Client: The target is a putative DctP subunit of a TRAP dicarboxylate transporter from Pseudomonadota: MKFGKMKATLLGGALAALTAGAAIAEAEIKLVFGVAGQPTWGFGKLLTEVIEPNLEKYSDGRIDLEVHQRGALCSEAACMEQLGLGQIDMTTVSAGNMGAFGKTFDILNLPYLFKGQQEAETIMRGWLSDELAKQAAGEMGIHVLATVSSGGFRNVVNTEREVRVPSDLKGLKIRVTKSPTEFNLVQGWGAVPIPYAWASLYEGLQSGVVQGMYLQDVFVSAAKFYEVTKFVTRVESSYSGRPVMMSKQRYDALPDWAKEAVDKVAADIAREALNYDLAWQKDAIAAMQDKVSVYVPTEAELAEWSKGAVEAWVAVKGTYDPALARRILEEQGLSELIGLLEEAGAL

The starting design is an 88-residue minibinder: MSEKMRGLLESYSDIVDVYRMQLELGEINAAAFKPQVIPLIEEAIAQLEDILARVPDDPEAYARALELKEQAESLYEQFKELGRRLAQ

This is the structural model for those sequences.
């Protein structure tokens, strides 16, 4: 009996019968992509409209990409664990939630590393993505397809009051990710940082276990946090990076034609991810603009936020490469921030 | 255990993980030591004690909450010891 399908994982010839010659051809390779996010978010649409169909197209249907969203397989931390155990083949996780698995992406959490979205996209999706991918392969055993934005800059959001300067945050319990950088930033501004699970965050805001969040504006809309929060301050302190990745062991075991298909999809992600993310940001802003108070700090007020952010860099010294951080800041002409960081000993 | 309790315990697992990372940073970098973390650990222990009192007949939730509380208590003592060493 000759058997040419790979649906049954690694079966070499136990049992099976093909029923019809016109039946859907079985793929030679099955890959599982697990994500915690929603299919209606920017990345979720990219995953179903670009990543899945193009991977199957570039492999001539020889790869079946099985996509699971909404956290059906794993939360972000669990997705990293399952990726490392080979229980899933692909995922994407916020850099803020990767700190327990290695230091490679910690640099992306540094406040004010990027002066604006244009500069962040040029650097993060350019040479920095290649640099981090190389480091991640050695340190974390992952193959990075791309590092993309997820909703742009993180801001402060709260249930209690309008916040204009860091002293207005004093005493507020602000949800952070598992990032030590975010923890020290929020604490340095004078708030009480609370690491808190995404899945519990709406209820935590409703009950007052947390009184705010450090996160991107899109989520105020996409997760309907405008129902339980009232105030957004656009401090624009960190540009949210999100590696899209595969187990390095799994990638290395792929035949050359499958690696080529994955690499072509990686190029598609790099080209198209920003358009999906910007469309999502636009829709989110439109949906929430009359439901919450949005404050944009003045230049003088932003200087206070930036100065308070220097303490976060100092506190997490040893988790980032100072030469790499300096290069990023220098390419943007951020001489004043470089000077402050050097004086404080962070660079 | 209930879905609500599972989410709550996951949040305390995240809290304990971050406090462990803060201790590790403080061990290698004195400027990273933040004594303000100590009362946060105390609050986490108190909340885990409250959870234990609410789930005496749920062995899975009880065991998980107890494990997290013991980890938080260990971190509390290590933070206090580090603070003593740095204050000399």
């Amino acid at each position: 009996m000759k058997f040419g399908k790979m649906k049954a994982t690694l079966l070499g010839g136990a049992l099976a019968a093909l029923t019809a010659g016109a039946a859907i051809a079985e793929a030679e390779i099955k890959l599982v992509f697990g994500v915690a996010g929603q299919p209606t978010w920017g990345f979720g649409k990219l995953l179903t409209e670009v990543i899945e169909p193009n991977l199957e197209k570039y492999s001539d249907g020889r790869i079946d990409l099985e996509v699971h969203q909404r956290g059906a397989l794993c939360s972000e931390a669990a997705c990293m664990e399952q990726l490392g155990l080979g229980q899933i083949d692909m995922t994407t996780v916020s850099a803020g939630n990767m700190g327990a698995f290695g230091k490679t992406f910690d640099i992306l959490n540094l406040p004010y590393l990027f002066k604006g979205q244009q500069e962040a996209e040029t650097i993060m999706r350019g040479w920095l993505s290649d640099e981090l991918a190389k480091q991640a392969a050695g340190e974390m055993g992952i193959h990075v397809l791309a590092t993309v934005s997820s909703g742009g800059f993180r801001n402060v959001v709260n249930t209690e009051r309008e916040v204009r300067v860091p002293s207005d945050l004093k005493g507020l319990k602000i949800r952070v990710t598992k990032s030590p950088t975010e923890f020290n930033l929020v604490q340095g501004w004078g708030a009480v940082p609370i690491p808190y699970a995404w899945a519990s965050l709406y209820e935590g805001l409703q009950s007052g276990v947390v009184q705010g969040m450090y996160l991107q504006d899109v989520f105020v809309s996409a997760a309907k946090f405008y129902e339980v929060t009232k105030f957004v301050t656009r401090v624009e302190s960190s540009y949210s990076g999100r590696p899209v990745m595969m187990s390095k062991q799994r990638y290395d075991a792929l035949p050359d034609w499958a690696k080529e298909a994955v690499d072509k999809v990686a190029a598609d992600i790099a080209r198209e991810a920003l358009n999906y993310d910007l469309a999502w940001q636009k829709d989110a802003i439109a949906a929430m603009q009359d439901k919450v108070s949005v404050y944009v700090p003045t230049e003088a007020e932003l200087a206070e936020w930036s100065k308070g952010a220097v303490e976060a860099w100092v506190a997490v010294k040893g988790t980032y490469d100072p030469a790499l951080a300096r290069r990023i800041l220098e390419e943007q002409g951020l001489s004043e921030l470089i000077g402050l960081l050097e004086e404080a000993g962070a660079l | 255990m209930s879905e609500k309790m599972r989410g709550l315990l996951e949040s305390y697992s995240d809290i304990v993980d971050v406090y462990r990372m803060q201790l590790e940073l403080g061990e290698i970098n004195a400027a990273a030591f933040k004594p303000q973390v100590i009362p946060l650990i105390e609050e986490a222990i108190a909340q885990l004690e409250d959870i234990l009192a609410r789930v005496p007949d749920d062995p899975e939730a009880y065991a998980r909450a107890l494990e997290l509380k013991e980890q938080a208590e260990s971190l509390y003592e290590q933070f206090k010891e580090l603070g003593r060493r740095l204050a000399q």

Where do they meet?

Consultant: The binder's first helix runs along the target's K178, P180, F183, N184 and P195 to S200, with E203 near one end and V314 to V316 near the other. The following loop and second helix also reach the target. All structures and binding effects here are computed, and none has been checked by experiment. Each mutant is built on and compared with the reference, the best design so far.

Client: The binder's Q22 rests against the target's F183 and hydrogen bonds to N184. Is binding gained or reduced with Q to W at position 22?

Consultant: Greatly reduced, in the prediction, and no reliable bound arrangement emerges. Tryptophan probably crowds the site and cannot reproduce the amide's hydrogen bond.

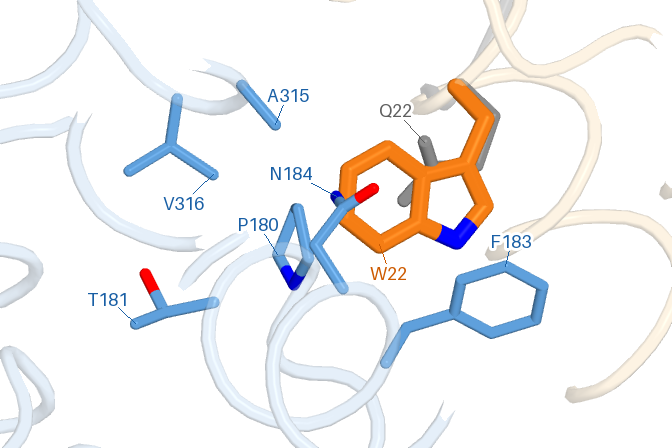
Q to W at position 22, overlaid on the reference pose near the target's F183 and N184, with the old side chain gray, the new one orange and target residues blue. In every panel, a dashed line is a polar contact in that particular model; the discussion ignores those that don't recur across predictions.

Client: Q36, in the binder's second helix, only grazes the target's Q187. Does Q to E at position 36 gain or lose affinity?

Consultant: Neither; predicted affinity is roughly conserved. Glutamate makes the same glancing contact, so its charge seems to matter little at this edge. The reference keeps Q36.

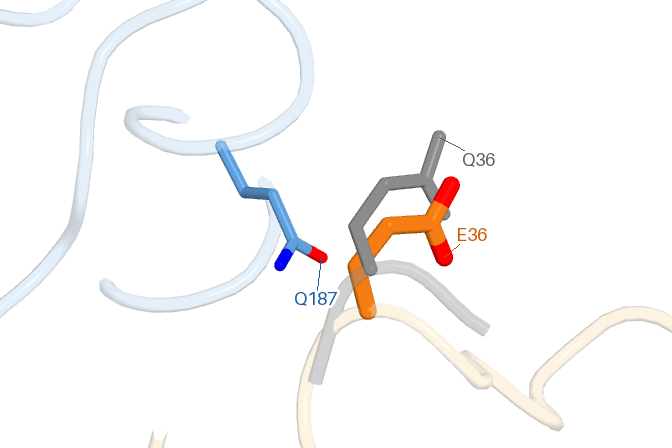
Q to E at position 36, beside the target's Q187.

Client: The binder's K4 forms a salt bridge with the target's E203, while its S11 lies against Y196 and hydrogen bonds to the backbone of A197. How is the thermodynamic favourability of binding affected by K to R at position 4 with S to A at position 11?

Consultant: It goes down sharply in the model, leaving the binder's placement uncertain. Arginine keeps the charge whereas alanine loses the hydroxyl, so I suspect position 11, but this pair cannot separate the two.

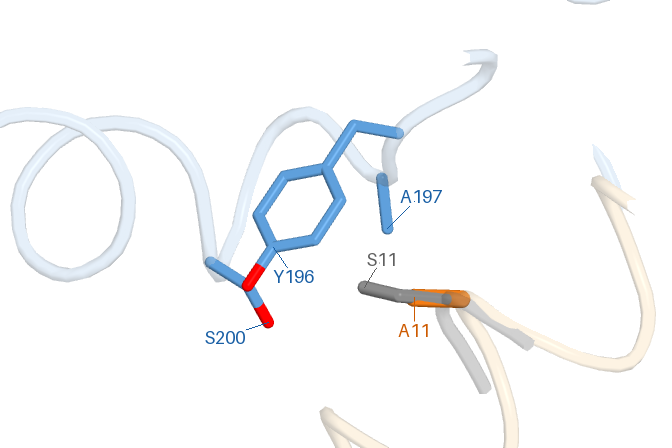
S to A at position 11, near the target's Y196, A197 and S200.

Client: The binder's D14 lies against the target's K178 in a salt bridge. Is D to L at position 14 better, worse or the same for binding?

Consultant: Worse, as predicted, with no dependable pose. Leucine could touch the lysine's carbon chain but cannot pair with its charge, which likely explains the loss.

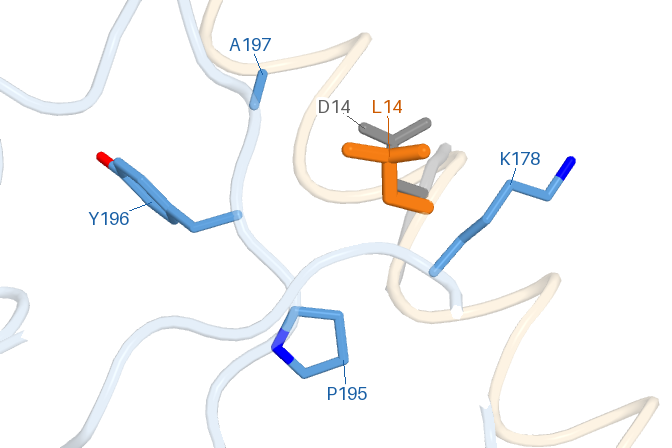
D to L at position 14, near the target's K178 and P195.

Client: The binder's V18 nestles among the target's K178, F183 and P195. Is binding gained or reduced with V to P at position 18?

Consultant: Predicted binding is much reduced, and the model settles on no clear complex. Proline lacks the backbone NH that a helix needs, so it probably distorts the main binding helix.

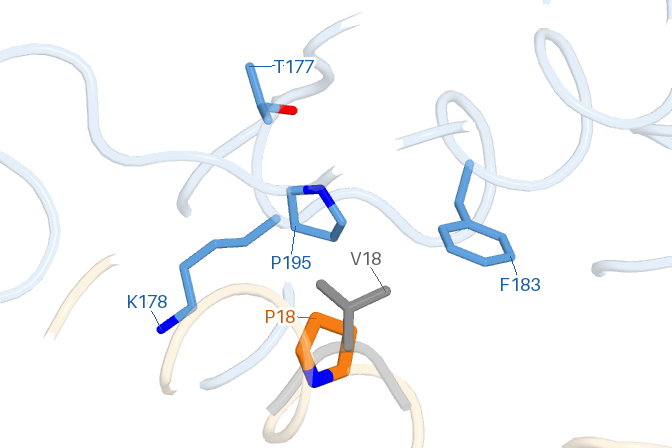
V to P at position 18, overlaid on the reference pose among the target's K178, F183 and P195.

Client: L25, late in the binder's first helix, contacts the target's V316. Does L to F at position 25 gain or lose affinity?

Consultant: It loses a great deal of predicted affinity, and its docking is uncertain. Both residues are hydrophobic, so the rigid ring may simply be the wrong shape for this space.

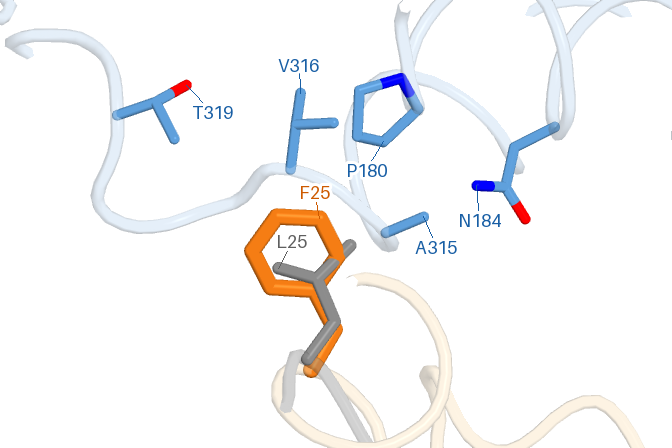
L to F at position 25, near the target's P180, A315 and V316.

Client: Back to the binder's K4 and its salt bridge with the target's E203. How does K to H at position 4 affect the favourability of binding?

Consultant: It is essentially unaffected in the calculation. Histidine hydrogen bonds to E203 instead, suggesting that a polar contact suffices here without a full charge. The reference keeps K4.

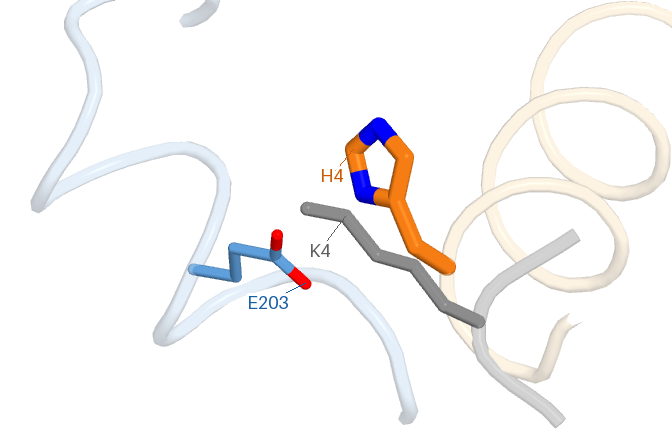
K to H at position 4, beside the target's E203.

Client: The binder's Q22 contacts the target's F183 and N184, and its loop residue A32 touches A315. Is Q to K at position 22 with A to L at position 32 better, worse or the same?

Consultant: Far worse, by prediction, with no trustworthy pose. Lysine replaces a neutral amide with a charge beside an aromatic ring, and leucine may overfill a close contact. Either or both could be responsible.

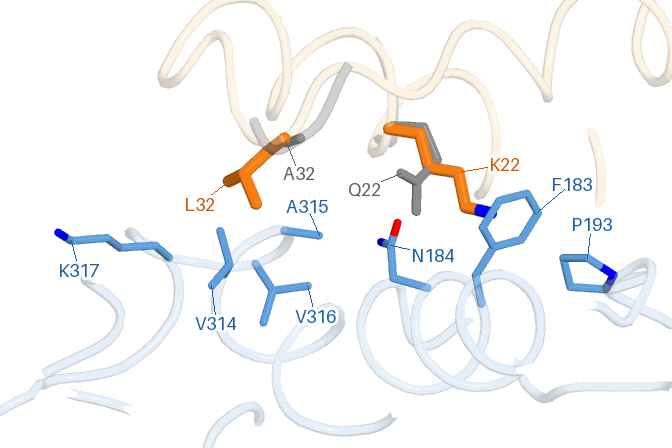
Q to K at position 22 and A to L at position 32, overlaid on the reference pose near the target's F183, N184 and A315.

Client: The binder's S11 sits against the target's Y196 and bonds to the A197 backbone. Is binding gained or reduced with S to D at position 11?

Consultant: Reduced, the model predicts, and the placement becomes unreliable. Aspartate is larger, charged and normally unable to donate a hydrogen bond. Together with the earlier alanine mutant, this suggests that a small hydroxyl suits the spot.

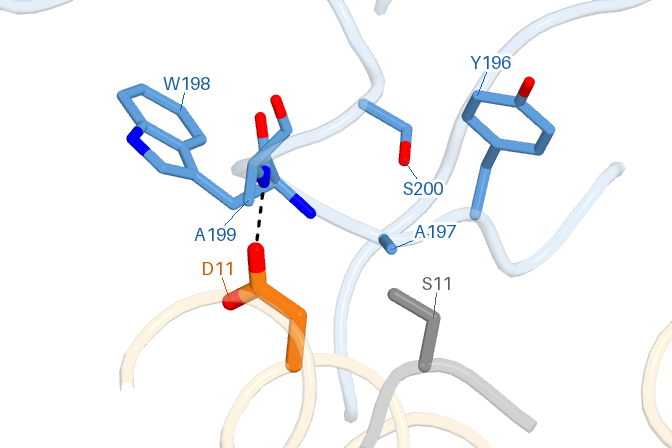
S to D at position 11, near the target's Y196, A197 and S200.

Client: F79, in the binder's third helix, has no consistent contact with the target. Does F to H at position 79 gain or lose affinity?

Consultant: It gains predicted affinity and becomes the reference. Histidine makes no consistent contact either, and the binder's K4 loses its salt bridge with the target's E203, so the contacts don't explain the gain. An effect on the binder's own fold is possible.

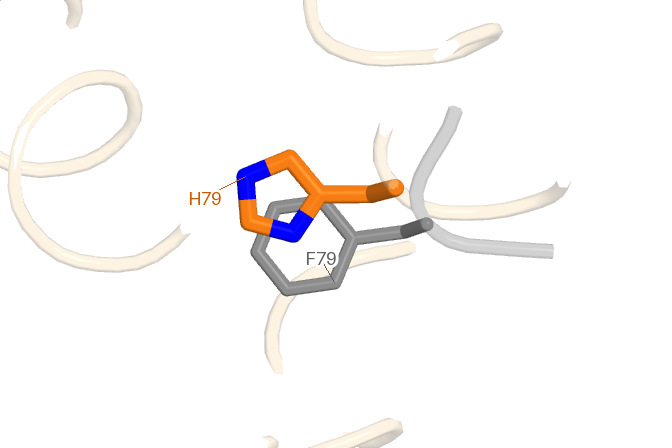
F to H at position 79, with no target residue close enough to be drawn.

Client: With H79 in place, how does L to R at position 25 affect the favourability of binding? That leucine lies against the target's V316.

Consultant: The computed favourability drops steeply, and no convincing pose remains. Arginine is long and charged, probably a poor match for a confined, largely nonpolar spot.

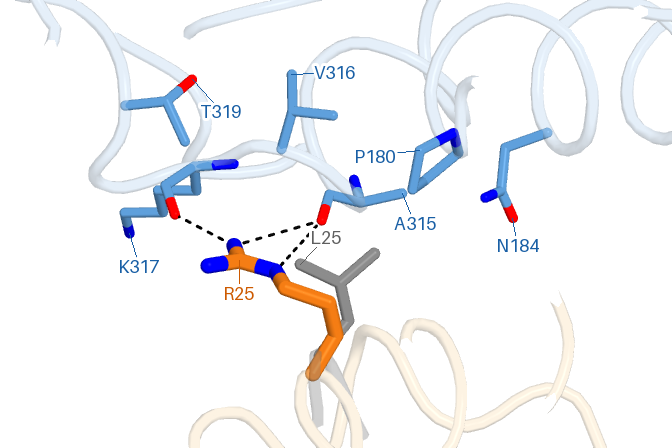
L to R at position 25, near the target's P180, V316 and K317.

Client: I28, ending the binder's first helix, has no lasting target contact, and its Q36 brushes the target's Q187. Is I to D at position 28 with Q to E at position 36 better, worse or the same?

Consultant: Better, in the prediction, so both mutations join H79 in the reference. D28 still has no lasting contact and E36 still only brushes Q187, leaving the gain unexplained. E36 alone changed little earlier, which points toward D28, but D28 is never tried by itself.

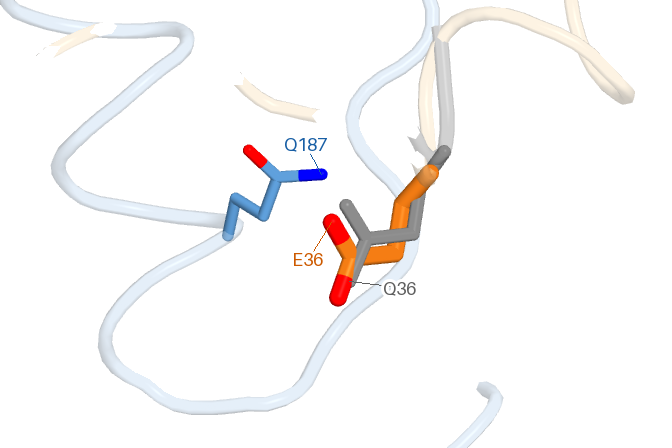
Q to E at position 36, beside the target's Q187.

Client: The binder's V18 still sits among the target's K178, F183 and P195. Is binding gained or reduced with V to I at position 18?

Consultant: Predicted binding is reduced. Isoleucine keeps F183 and P195 but trades K178 for S179 and P180. The extra carbon may shift a snug fit, so valine stays.

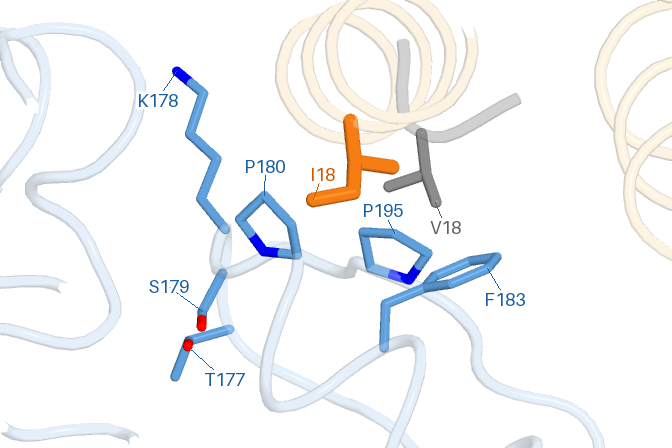
V to I at position 18, among the target's K178, S179, P180, F183 and P195.

Client: In this reference, the binder's L25 leans on the target's P180. Does L to F at position 25 gain or lose affinity here?

Consultant: It again loses heavily in predicted affinity, without a well-defined pose. With phenylalanine and arginine both disfavored, limited room is the simplest inference.

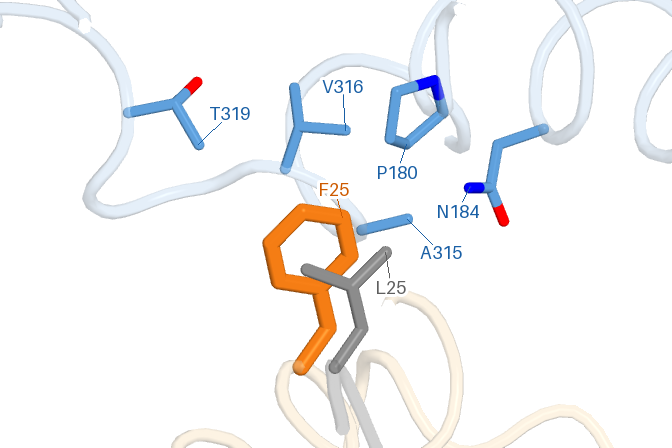
L to F at position 25, near the target's P180 and V316.

Client: I15, in the binder's first helix, rests on the target's P195. How does I to Q at position 15 affect the favourability of binding?

Consultant: It goes up greatly in the model, and this mutant becomes the reference. Glutamine keeps the contact with P195 and adds a hydrogen bond to its backbone, while the binder's L40 now reaches the target's F183. The amide probably satisfies a backbone carbonyl that isoleucine could not.

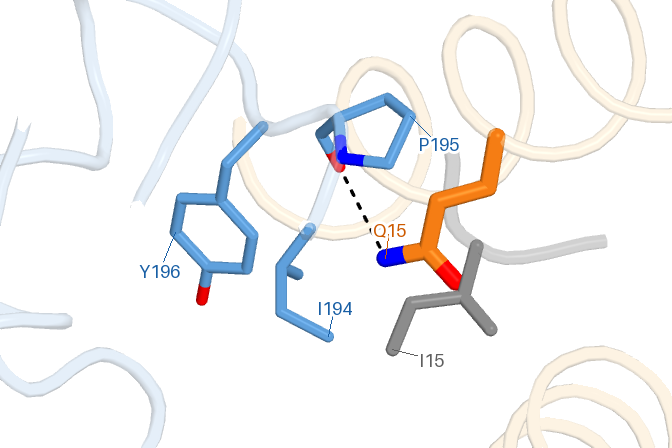
I to Q at position 15, beside the target's I194, P195 and Y196.

Client: Which design is best overall?

Consultant: That one, carrying Q15, D28, E36 and H79: MSEKMRGLLESYSDQVDVYRMQLELGEDNAAAFKPEVIPLIEEAIAQLEDILARVPDDPEAYARALELKEQAESLYEQHKELGRRLAQ

It is predicted to bind far better than the start, with a confidently modelled interface. The binder's K4 again forms its salt bridge with the target's E203, its E10 hydrogen bonds to S75, and its K34 pairs with E311.

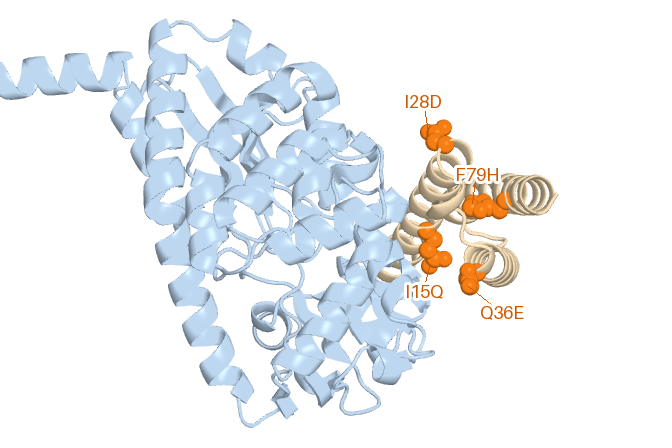
The final complex, with the target pale blue, the binder pale orange and side chains that differ from the start as orange spheres.

Client: So what does this target want from a binder?

Consultant: The predictions favor an unbroken first helix with closely fitted side chains. On the binder, that means valine at 18 against the target's F183 and P195, leucine at 25 near P180 and V316, and an acid at 14 facing K178, which D17 also engages. They favor neutral hydrogen bonders too: serine at 11 for the target's A197 backbone, glutamine at 15 for the P195 backbone, and glutamine at 22 for N184.

Binder positions 4 and 36 look more tolerant, and the gains involving 28 and 79 have no clear interface explanation. The predictions argue against proline or extra bulk at 18, larger residues at 22 and 25, aspartate at 11, and trading the charge at 14 for a hydrophobic side chain.